# Side-chain changes in a minibinder against the ATP synthase epsilon chain

The target was the epsilon chain of an alphaproteobacterial ATP synthase, a small subunit of the enzyme's central stalk.

Target sequence: MSDTTNLEIVTPSMVLVSEPVEMVVVPGADGQIGALPRHSKVMSTLDRGIVNIYNDSKISSRVMIDGGIVEINENSVVILAERAEKLDKVNKQILEEKLLDLKAQQNDTDPNISSLAAKNSSFLSAVLENIE

The starting design was a helical minibinder of 75 residues: SYTDEEVEEYVEEAIEELEEELEELEEDPGASEEEIKQTKKILKSMKTKKKVLMPRARLLLEYKERRAEEERRNQ

A model of the two together, with the target as the first chain:
């Protein structure tokens, strides 16, 4: 018997994940939060960390996020994140090319551009360290 | 398109629902100490970080509204 909840992980540019899952564990500001079906409404800011997605009684996939919020309800988990990357079945070379572009942007004289690029570069470096 | 007051009500409603759940857990002899402890921790975080939550909660409300509109149009 599989009770599931509907998980969405959304960034400003796309819906990265949208699927039913048996459980998800998120990196809440005060520790990890396990989201099971029929949970009461919970909101938490999310720190940089790994969202572990469970199916078939094991971790079926992992997504790294940074800068977010989660809402957990009885039927759904919605994660909005400023940055998110899947950690499974990714093309490492594409991510490495993105990292080079971000590092070049860190040298921009506009502090808004260089500051954002530094945050994105730091995140993508962490992603690359966690890819299998 | 959500006012600050609407976003605050959204967050406050979630806090109130969780407070009610905590009361039920504390009265339930079958509830685990870990479940009660985790619920208290989350509730404290929501209350103390409410102002940090509000800008992101606004984005949640806006996202959910867009999803609901898409689903109505697709029916």
């Amino acid at each position: 018997m599989s009770d599931t909840t509907n998980l969405e992980i959304v960034t400003p540019s796309m819906v990265l994940v949208s699927e039913p899952v048996e459980m998800v564990v998120v990196p809440g500001a005060d520790g990890q939060i396990g989201a099971l079906p029929r949970h009461s409404k919970v909101m938490s800011t999310l720190d940089r960390g790994i969202v572990n997605i469970y199916n078939d009684s094991k971790i079926s996939s992992r997504v790294m996020i940074d800068g977010g919020i989660v809402e957990i309800n009885e039927n759904s988990v919605v994660i909005l994140a400023e940055r998110a990357e899947k950690l499974d079945k990714v093309n490492k070379q594409i991510l490495e090319e993105k990292l080079l572009d971000l590092k070049a942007q860190q040298n921009d004289t506009d502090p808004n551009i260089s500051s954002l690029a530094a945050k994105n570069s730091s995140f993508l470096s962490a992603v690359l360290e966690n890819i299998e | 398109s959500y006012t600050d007051e609407e976003v605050e009500e959204y967050v406050e409603e979630a806090i109130e629902e969780l407070e009610e759940e905590l009361e039920e857990l504390e009265e339930d002899p079958g509830a685990s100490e870990e479940e009660i402890k985790q619920t208290k921790k989350i509730l404290k975080s929501m209350k103390t970080k409410k102002k940090v939550l509000m800008p992101r909660a606004r984005l949640l409300l806006e996202y959910k509204e867009r999803r609901a509109e898409e689903e109505r149009r697709n029916q």

The site lay mostly on the target's strands, where hydrophobic I33, V42, M43, I69, V78 and L80 were accompanied by acidic E8 and E71. Adjoining target loops supplied D30 and the stretch from R38 to K41. All structures and outcomes described here were computed, and none was verified experimentally.

Each mutant was compared with the parent sequence, meaning the best design up to that point. Residues belong to the binder unless identified as the target's.

## 1. L18F, K41R, M46L, A57R

L18, in the first helix, rested on target V42. In the second, K41 hydrogen-bonded to the backbone of target D30, M46 lay against target M43, and A57 grazed target M43 and I69. Predicted binding was much weaker, and no reliable complex emerged. A bulky ring at 18 or a charge at 57 may have fitted the hydrophobic surface poorly.

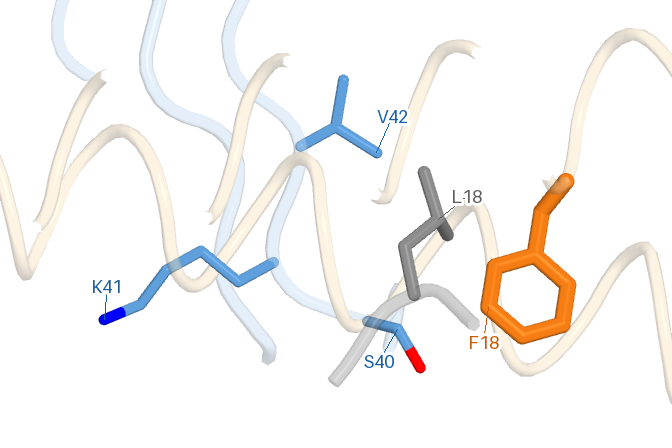
L18F near target S40, K41 and V42, with the mutant laid onto the parent's pose (old side chain gray, new orange, target residues blue). Here and below, any dashes link polar atoms that lie close in one sampled model; the description keeps to bonds found in a majority of the models.

## 2. A14Y, E21Q, M46S, A57L

A14 touched target K41, E21 hydrogen-bonded to target S40, and M46 and, faintly, A57 met target M43. The changes were predicted to be tolerated, leaving affinity about level, and were not kept. Y14 covered target V42 and M43, L57 reached target M43 and I69, and Q21 bonded to the target backbone. These gains perhaps offset the packing lost at positions 18 and 46.

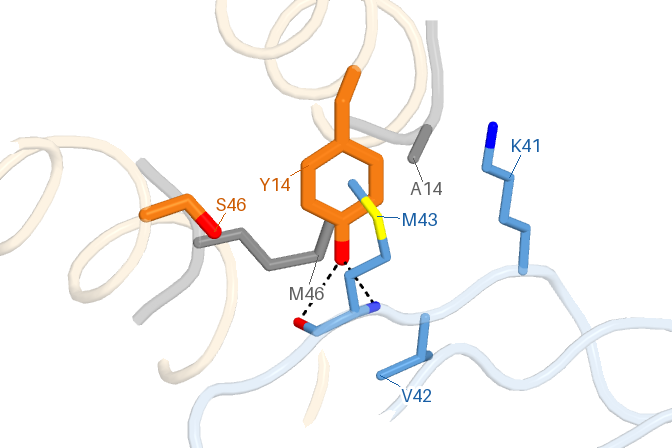
A14Y and M46S beside target K41, V42 and M43.

## 3. L60V, Y63F

Both second-helix residues packed against target V78 and L80, and Y63 also hydrogen-bonded to target E8. This mutant was predicted to bind far worse, without a dependable pose. Valine has a shorter reach than leucine and phenylalanine lacks the hydroxyl, so both packing and polar anchoring may have suffered.

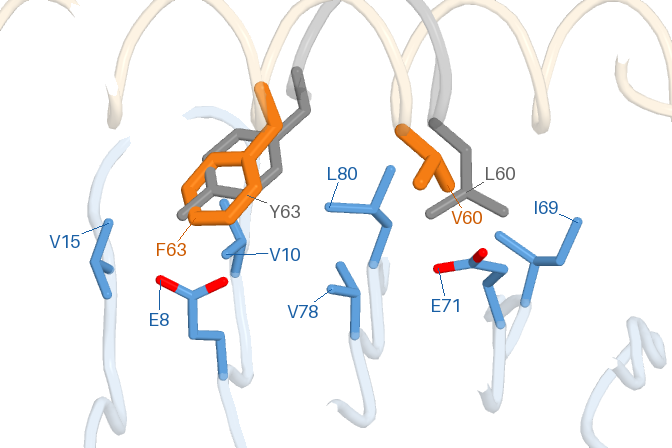
L60V and Y63F among target E8, V10, I69, E71, V78 and L80.

## 4. L53E, Y63H

L53 sat mid-interface on target M43, S44, T45 and I69, while Y63 covered target E8, V10, V78 and L80. The pair was predicted to be severely damaging, and the binder could not be placed with confidence. Burying a carboxylate is costly, which made E53 a plausible cause, although histidine also offered less hydrophobic surface than tyrosine.

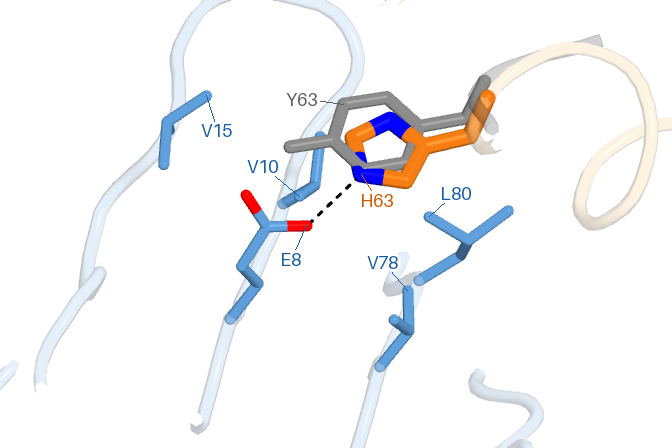
Y63H near target E8, V10, V78 and L80.

## 5. V11G, I42V

V11, in the first helix, only brushed target M43; I42, in the second, leaned on target V42. Predicted affinity was far lower, with no trustworthy pose. The contacts alone hardly explained so large a loss. Glycine may have destabilized the helix, and both changes removed hydrophobic bulk.

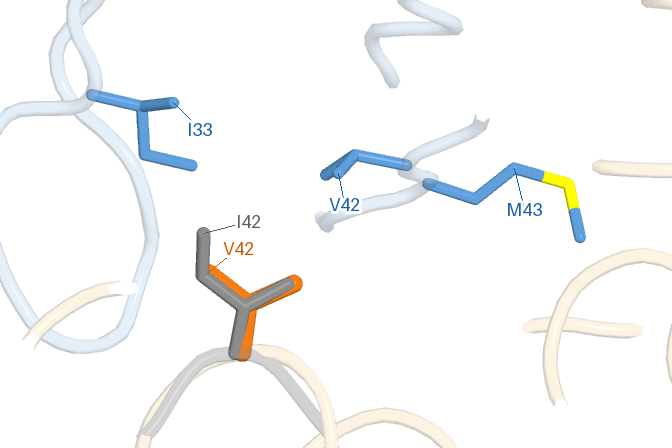
I42V beside target I33, V42 and M43.

## 6. Y10L, E21D, R56K, R67Q

Y10 packed on target M43 and hydrogen-bonded to target E71, while E21 bonded to target S40. R56 bonded to the backbone of target G68, and R67 formed a salt bridge with target E8. The mutant was predicted to bind more weakly. D21 preserved its bond, but L10 and K56 retained only packing and Q67 scarcely reached target E8. The lost polar links were the likely cost.

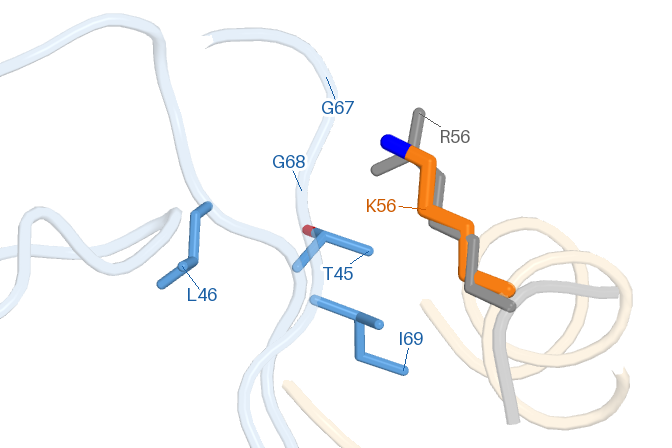
R56K near target T45, G68 and I69.

## 7. V11A, K49E, Y63W, K64R

V11 lay just within reach of target M43, and Y63 bonded to target E8. K49 and K64 formed salt bridges with target D30 and E71, respectively. Predicted binding became much weaker, and the pose was uncertain. E49 would have faced an acid with another acid, and tryptophan may have been too large for the tyrosine's place.

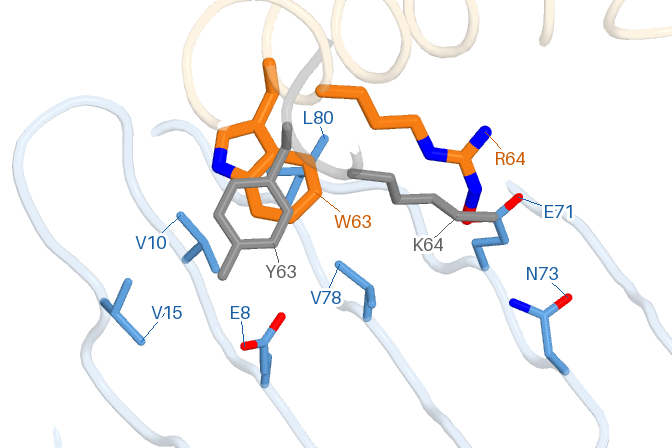
Y63W and K64R near target E8, V10, E71, V78 and L80.

## 8. E17K, K41S, R56K, Y63F

E17 made glancing contact with target K41. Binder K41, R56 and Y63 hydrogen-bonded to target D30, G68 and E8, respectively. Predicted affinity was lower. K17 had no stable contact, S41 barely reached target D30, and F63 kept its packing without the bond; K56 still bonded to target G68. The missing bonds probably mattered. Since F63 allowed a pose here, L60V had likely contributed to the loss in mutant 3.

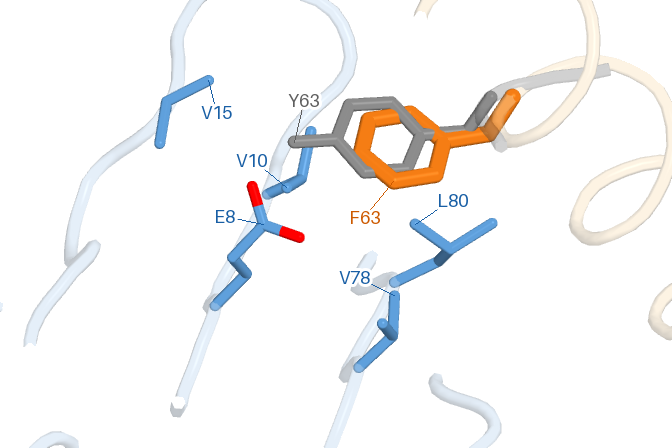
Y63F against target E8, V10, V78 and L80.

## 9. R56Y, L60Y

R56 lay along target G68 and I69, and L60, a helical turn away, contacted target I69, E71, V78 and L80. With tyrosine at both, the binder was predicted to bind far more weakly and had no credible pose. The rigid rings may have crowded a closely fitted stretch of helix.

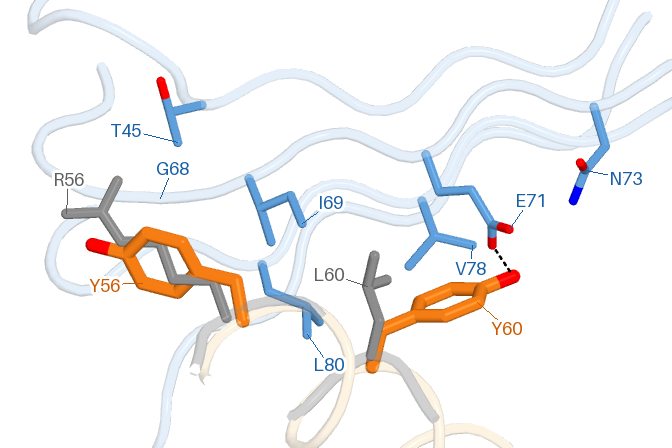
R56Y and L60Y near target G68, I69, E71, V78 and L80.

## 10. K41R, R67K

K41 bonded to the backbone of target D30, and R67, toward the far end of the same helix, paired with target E8. The exchange was predicted to be advantageous, and this mutant became the parent sequence. R41 bonded to the backbones of target D30 and Q32 and packed on target G31, while K67 kept the salt bridge. Arginine's broader set of hydrogen-bond donors probably suited this loop, although neither change was tested alone.

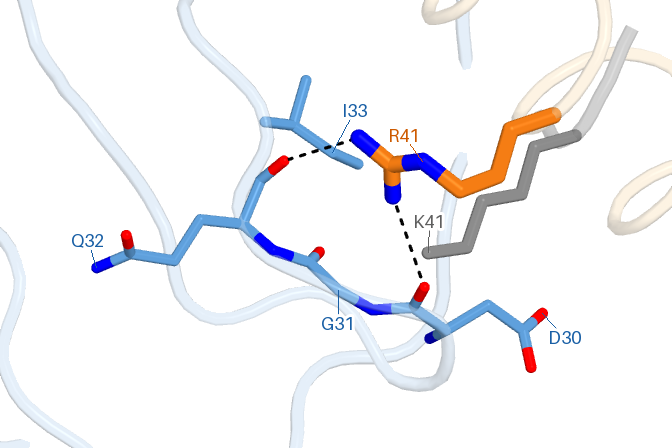
K41R beside target D30, G31, Q32 and I33.

## 11. Y10E, L18T, K49Q, V52E

Y10 rested on target K41 and M43 and bonded to target E71, and L18 touched target V42. K49 paired with target D30, while V52 skimmed target T45. This combination was predicted to bind worse. E10 gained a salt bridge with target K41 but approached the like-charged target E71. T18 and Q49 made hydrogen bonds, which apparently did not repay the lost packing and salt bridge.

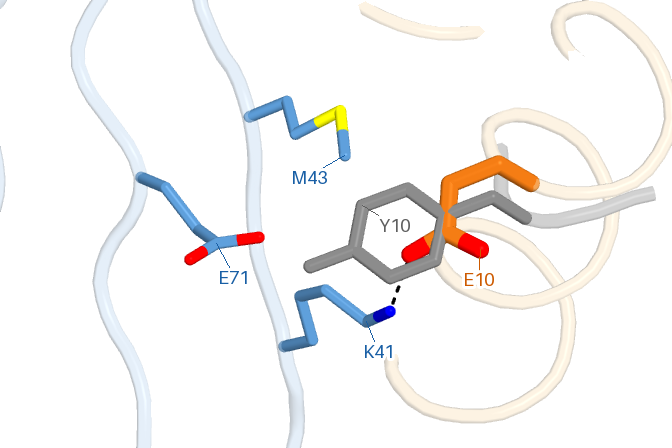
Y10E among target K41, M43 and E71.

## 12. L18Q, I42M

L18 and I42 met target V42 from different helices, with I42 also touching target I33. Predicted binding was weaker. Both replacements kept that packing, and Q18 bonded to target S40 and the backbone of target K41, but E21 lost its bonds to target S40. Glutamine may simply have displaced a useful neighbor.

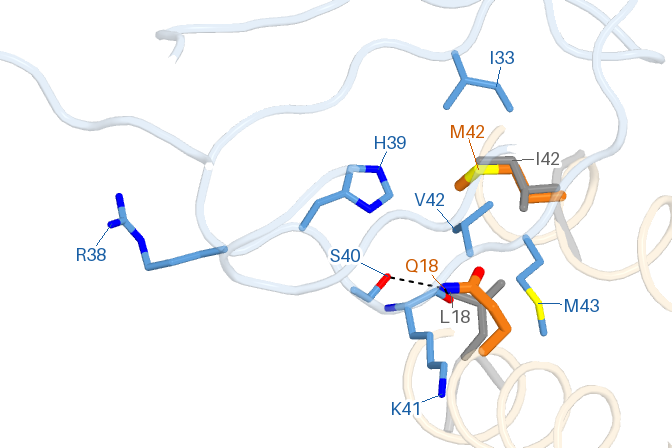
L18Q and I42M near target I33, S40, K41 and V42.

## 13. E17D, K40R, V52I, L59N

All four positions were peripheral: E17 grazed target S40 and K41, V52 target T45, and L59 target L80, while K40 had no lasting contact. The mutant was predicted to bind more tightly and replaced the parent sequence. D17 bonded through its backbone to target S40, I52 packed on target T45, and R41 added packing on target D30. R40 and N59 gained nothing visible. A closer fit at the rim may have helped, but the credit could not be divided.

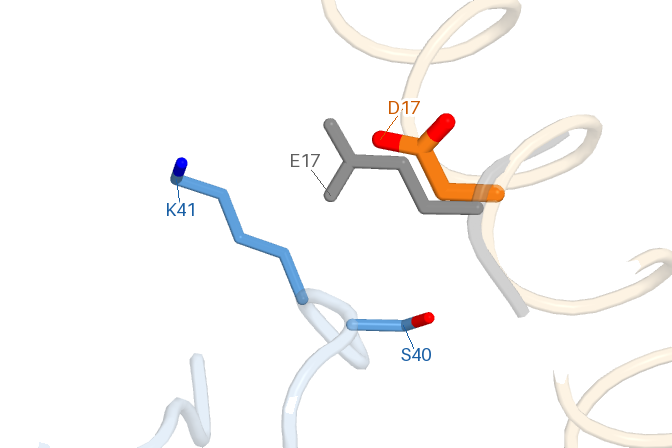
E17D beside target S40 and K41.

## 14. V11T, I42V, R56L, K64R

V11 now packed on target M43, and I42 on target I33 and V42. R56 bonded to the backbone of target G68, and K64 paired with target E71. Predicted affinity was lower, and the binder took a different pose. V42 of the binder moved to target M43 and I69, L56 to target V10, P12 and L80, and R64 to target E8. Leucine cannot make arginine's hydrogen bond, so the helix may have lost a positioning contact.

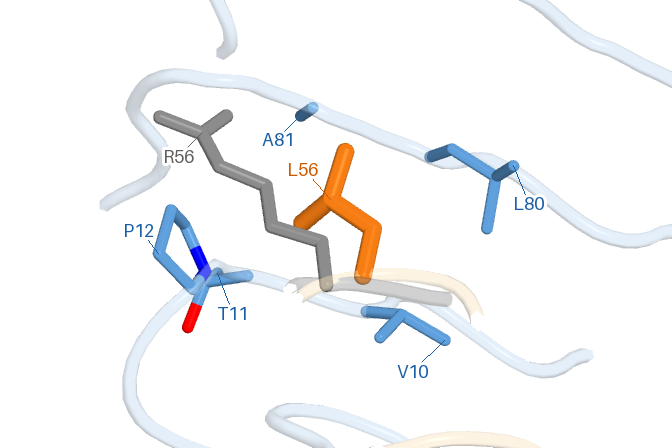
R56L near target V10, T11, P12, L80 and A81, with the old binder laid onto the new pose.

## 15. Y10H, Q38R, R41S, I42M

Y10 bonded to target E71, Q38 to the backbone of target G34, and R41 to the backbone from target D30 to Q32; I42 touched target I33 and V42. The changes were predicted to be highly damaging. H10 kept its bond and M42 its packing, but binder R38 and S41 hardly reached the target, and D17 and E21 lost bonds around target S40. A looser hold on both loops was the likely explanation.

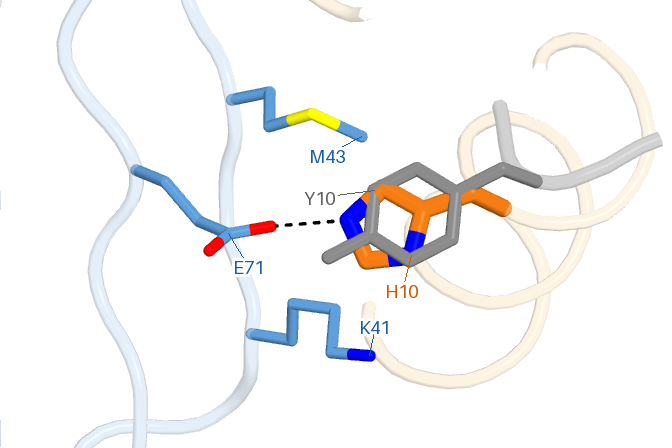
Y10H near target K41, M43 and E71.

## 16. Y10R, I42R

Y10 lay on target K41 and M43, and I42 against hydrophobic target I33 and V42. With two arginines, predicted binding was far weaker and no convincing complex formed. R42 would have brought a charge into a nonpolar patch, and R10 may have been repelled by target K41.

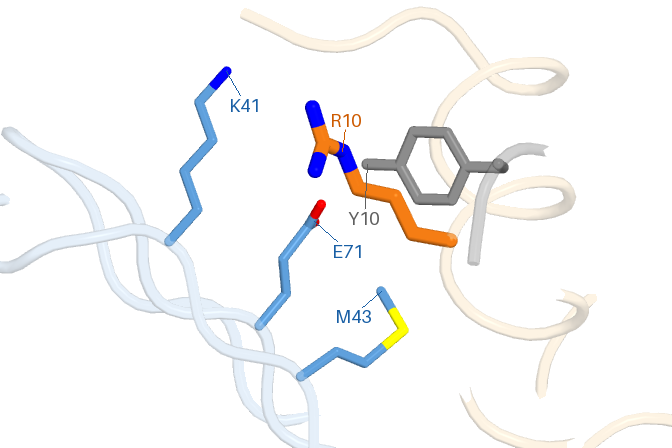
Y10R beside target K41, M43 and E71.

## 17. Q38T, K64Y

Q38 packed on target I33 and bonded to target G34, while K64 formed the salt bridge with target E71. Predicted affinity was essentially unchanged, and the parent sequence was retained. T38 lost contact, whereas Y64 hydrogen-bonded to target E71 and packed on target V78. Either these effects cancelled or both were small.

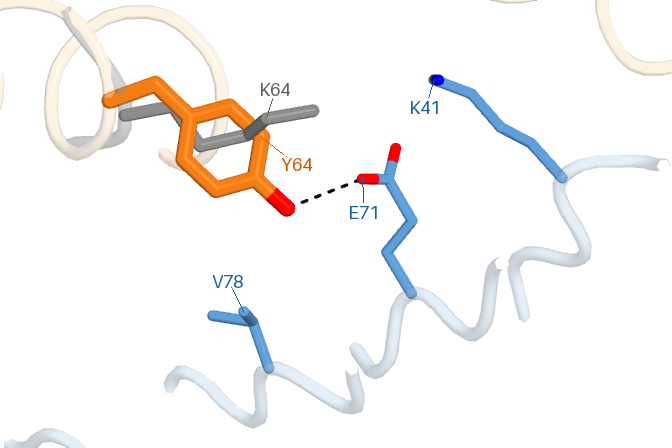
K64Y near target K41, E71 and V78.

## 18. Y10F, I42M, N59S, K67E

Y10 bonded to target E71, I42 packed on target I33 and V42, N59 brushed target L80, and K67 paired with target E8. The mutant was predicted to bind much worse. M42 and S59 had their predecessors' contacts, but F10 lost the hydrogen bond and E67 sat close to target E8. Turning an attraction into a repulsion probably contributed heavily.

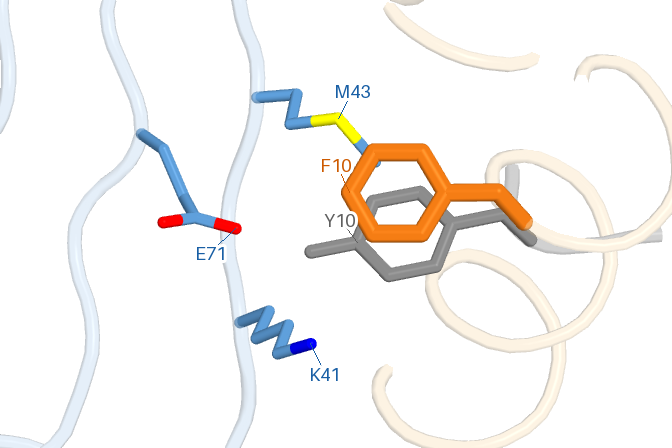
Y10F beside target K41, M43 and E71.

## 19. L18P, R56K

L18 rested on target V42, and R56 spanned target T45, G68 and I69. Predicted affinity was much lower, and the pose shifted. P18 left the target, K56 held only target I69, and D17 and E21 lost links to target S40 and R38. Proline probably distorted the first helix, as the earlier R56K mutants had suffered less.

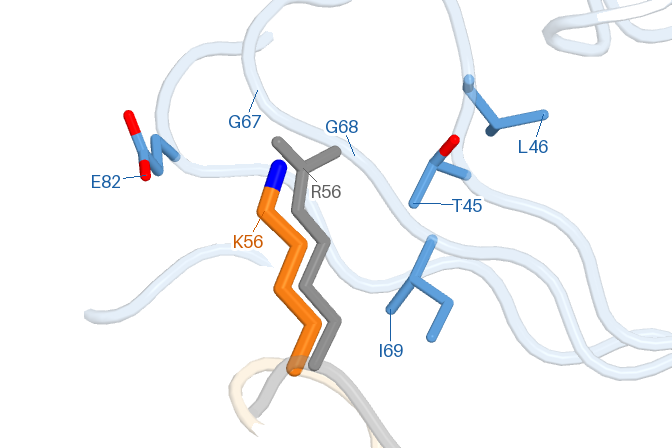
R56K near target T45, G68 and I69.

## The final design and what the predictions favored

Mutant 13 was the best overall, carrying E17D, K40R, K41R, V52I, L59N and R67K. Its interface was modelled with confidence, and it was predicted to bind far more tightly than the starting design.

Final sequence: SYTDEEVEEYVEEAIEDLEEELEELEEDPGASEEEIKQTRRILKSMKTKKKILMPRARNLLEYKERKAEEERRNQ

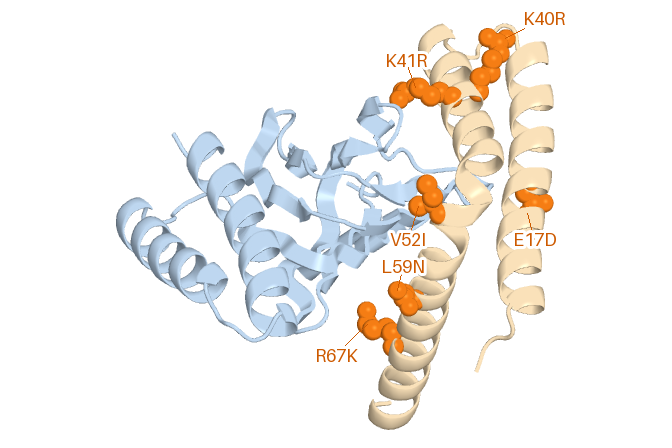
The final complex, with the target pale blue, the binder pale orange and side chains differing from the start as orange spheres.

Because changes always came in groups, preferences at single positions remained inferences. The predictions favored a hydrophobic center, with L18 and I42 on target V42, I52 on target T45, L53 on target M43 and I69, and L60 on target V78 and L80. Tyrosine suited positions 10 and 63, combining packing with hydrogen bonds to target E71 and E8.

Around this center, they favored arginine at 41 and 56 for bonding to the target backbone, and D17 and E21 beside target S40. Lysines at 49, 64 and 67 complemented target D30, E71 and E8, although tyrosine appeared acceptable at 64. The predictions argued against acids facing those target acids, charges in the hydrophobic center, shortening at 41, resizing at 60, and glycine or proline within the first helix.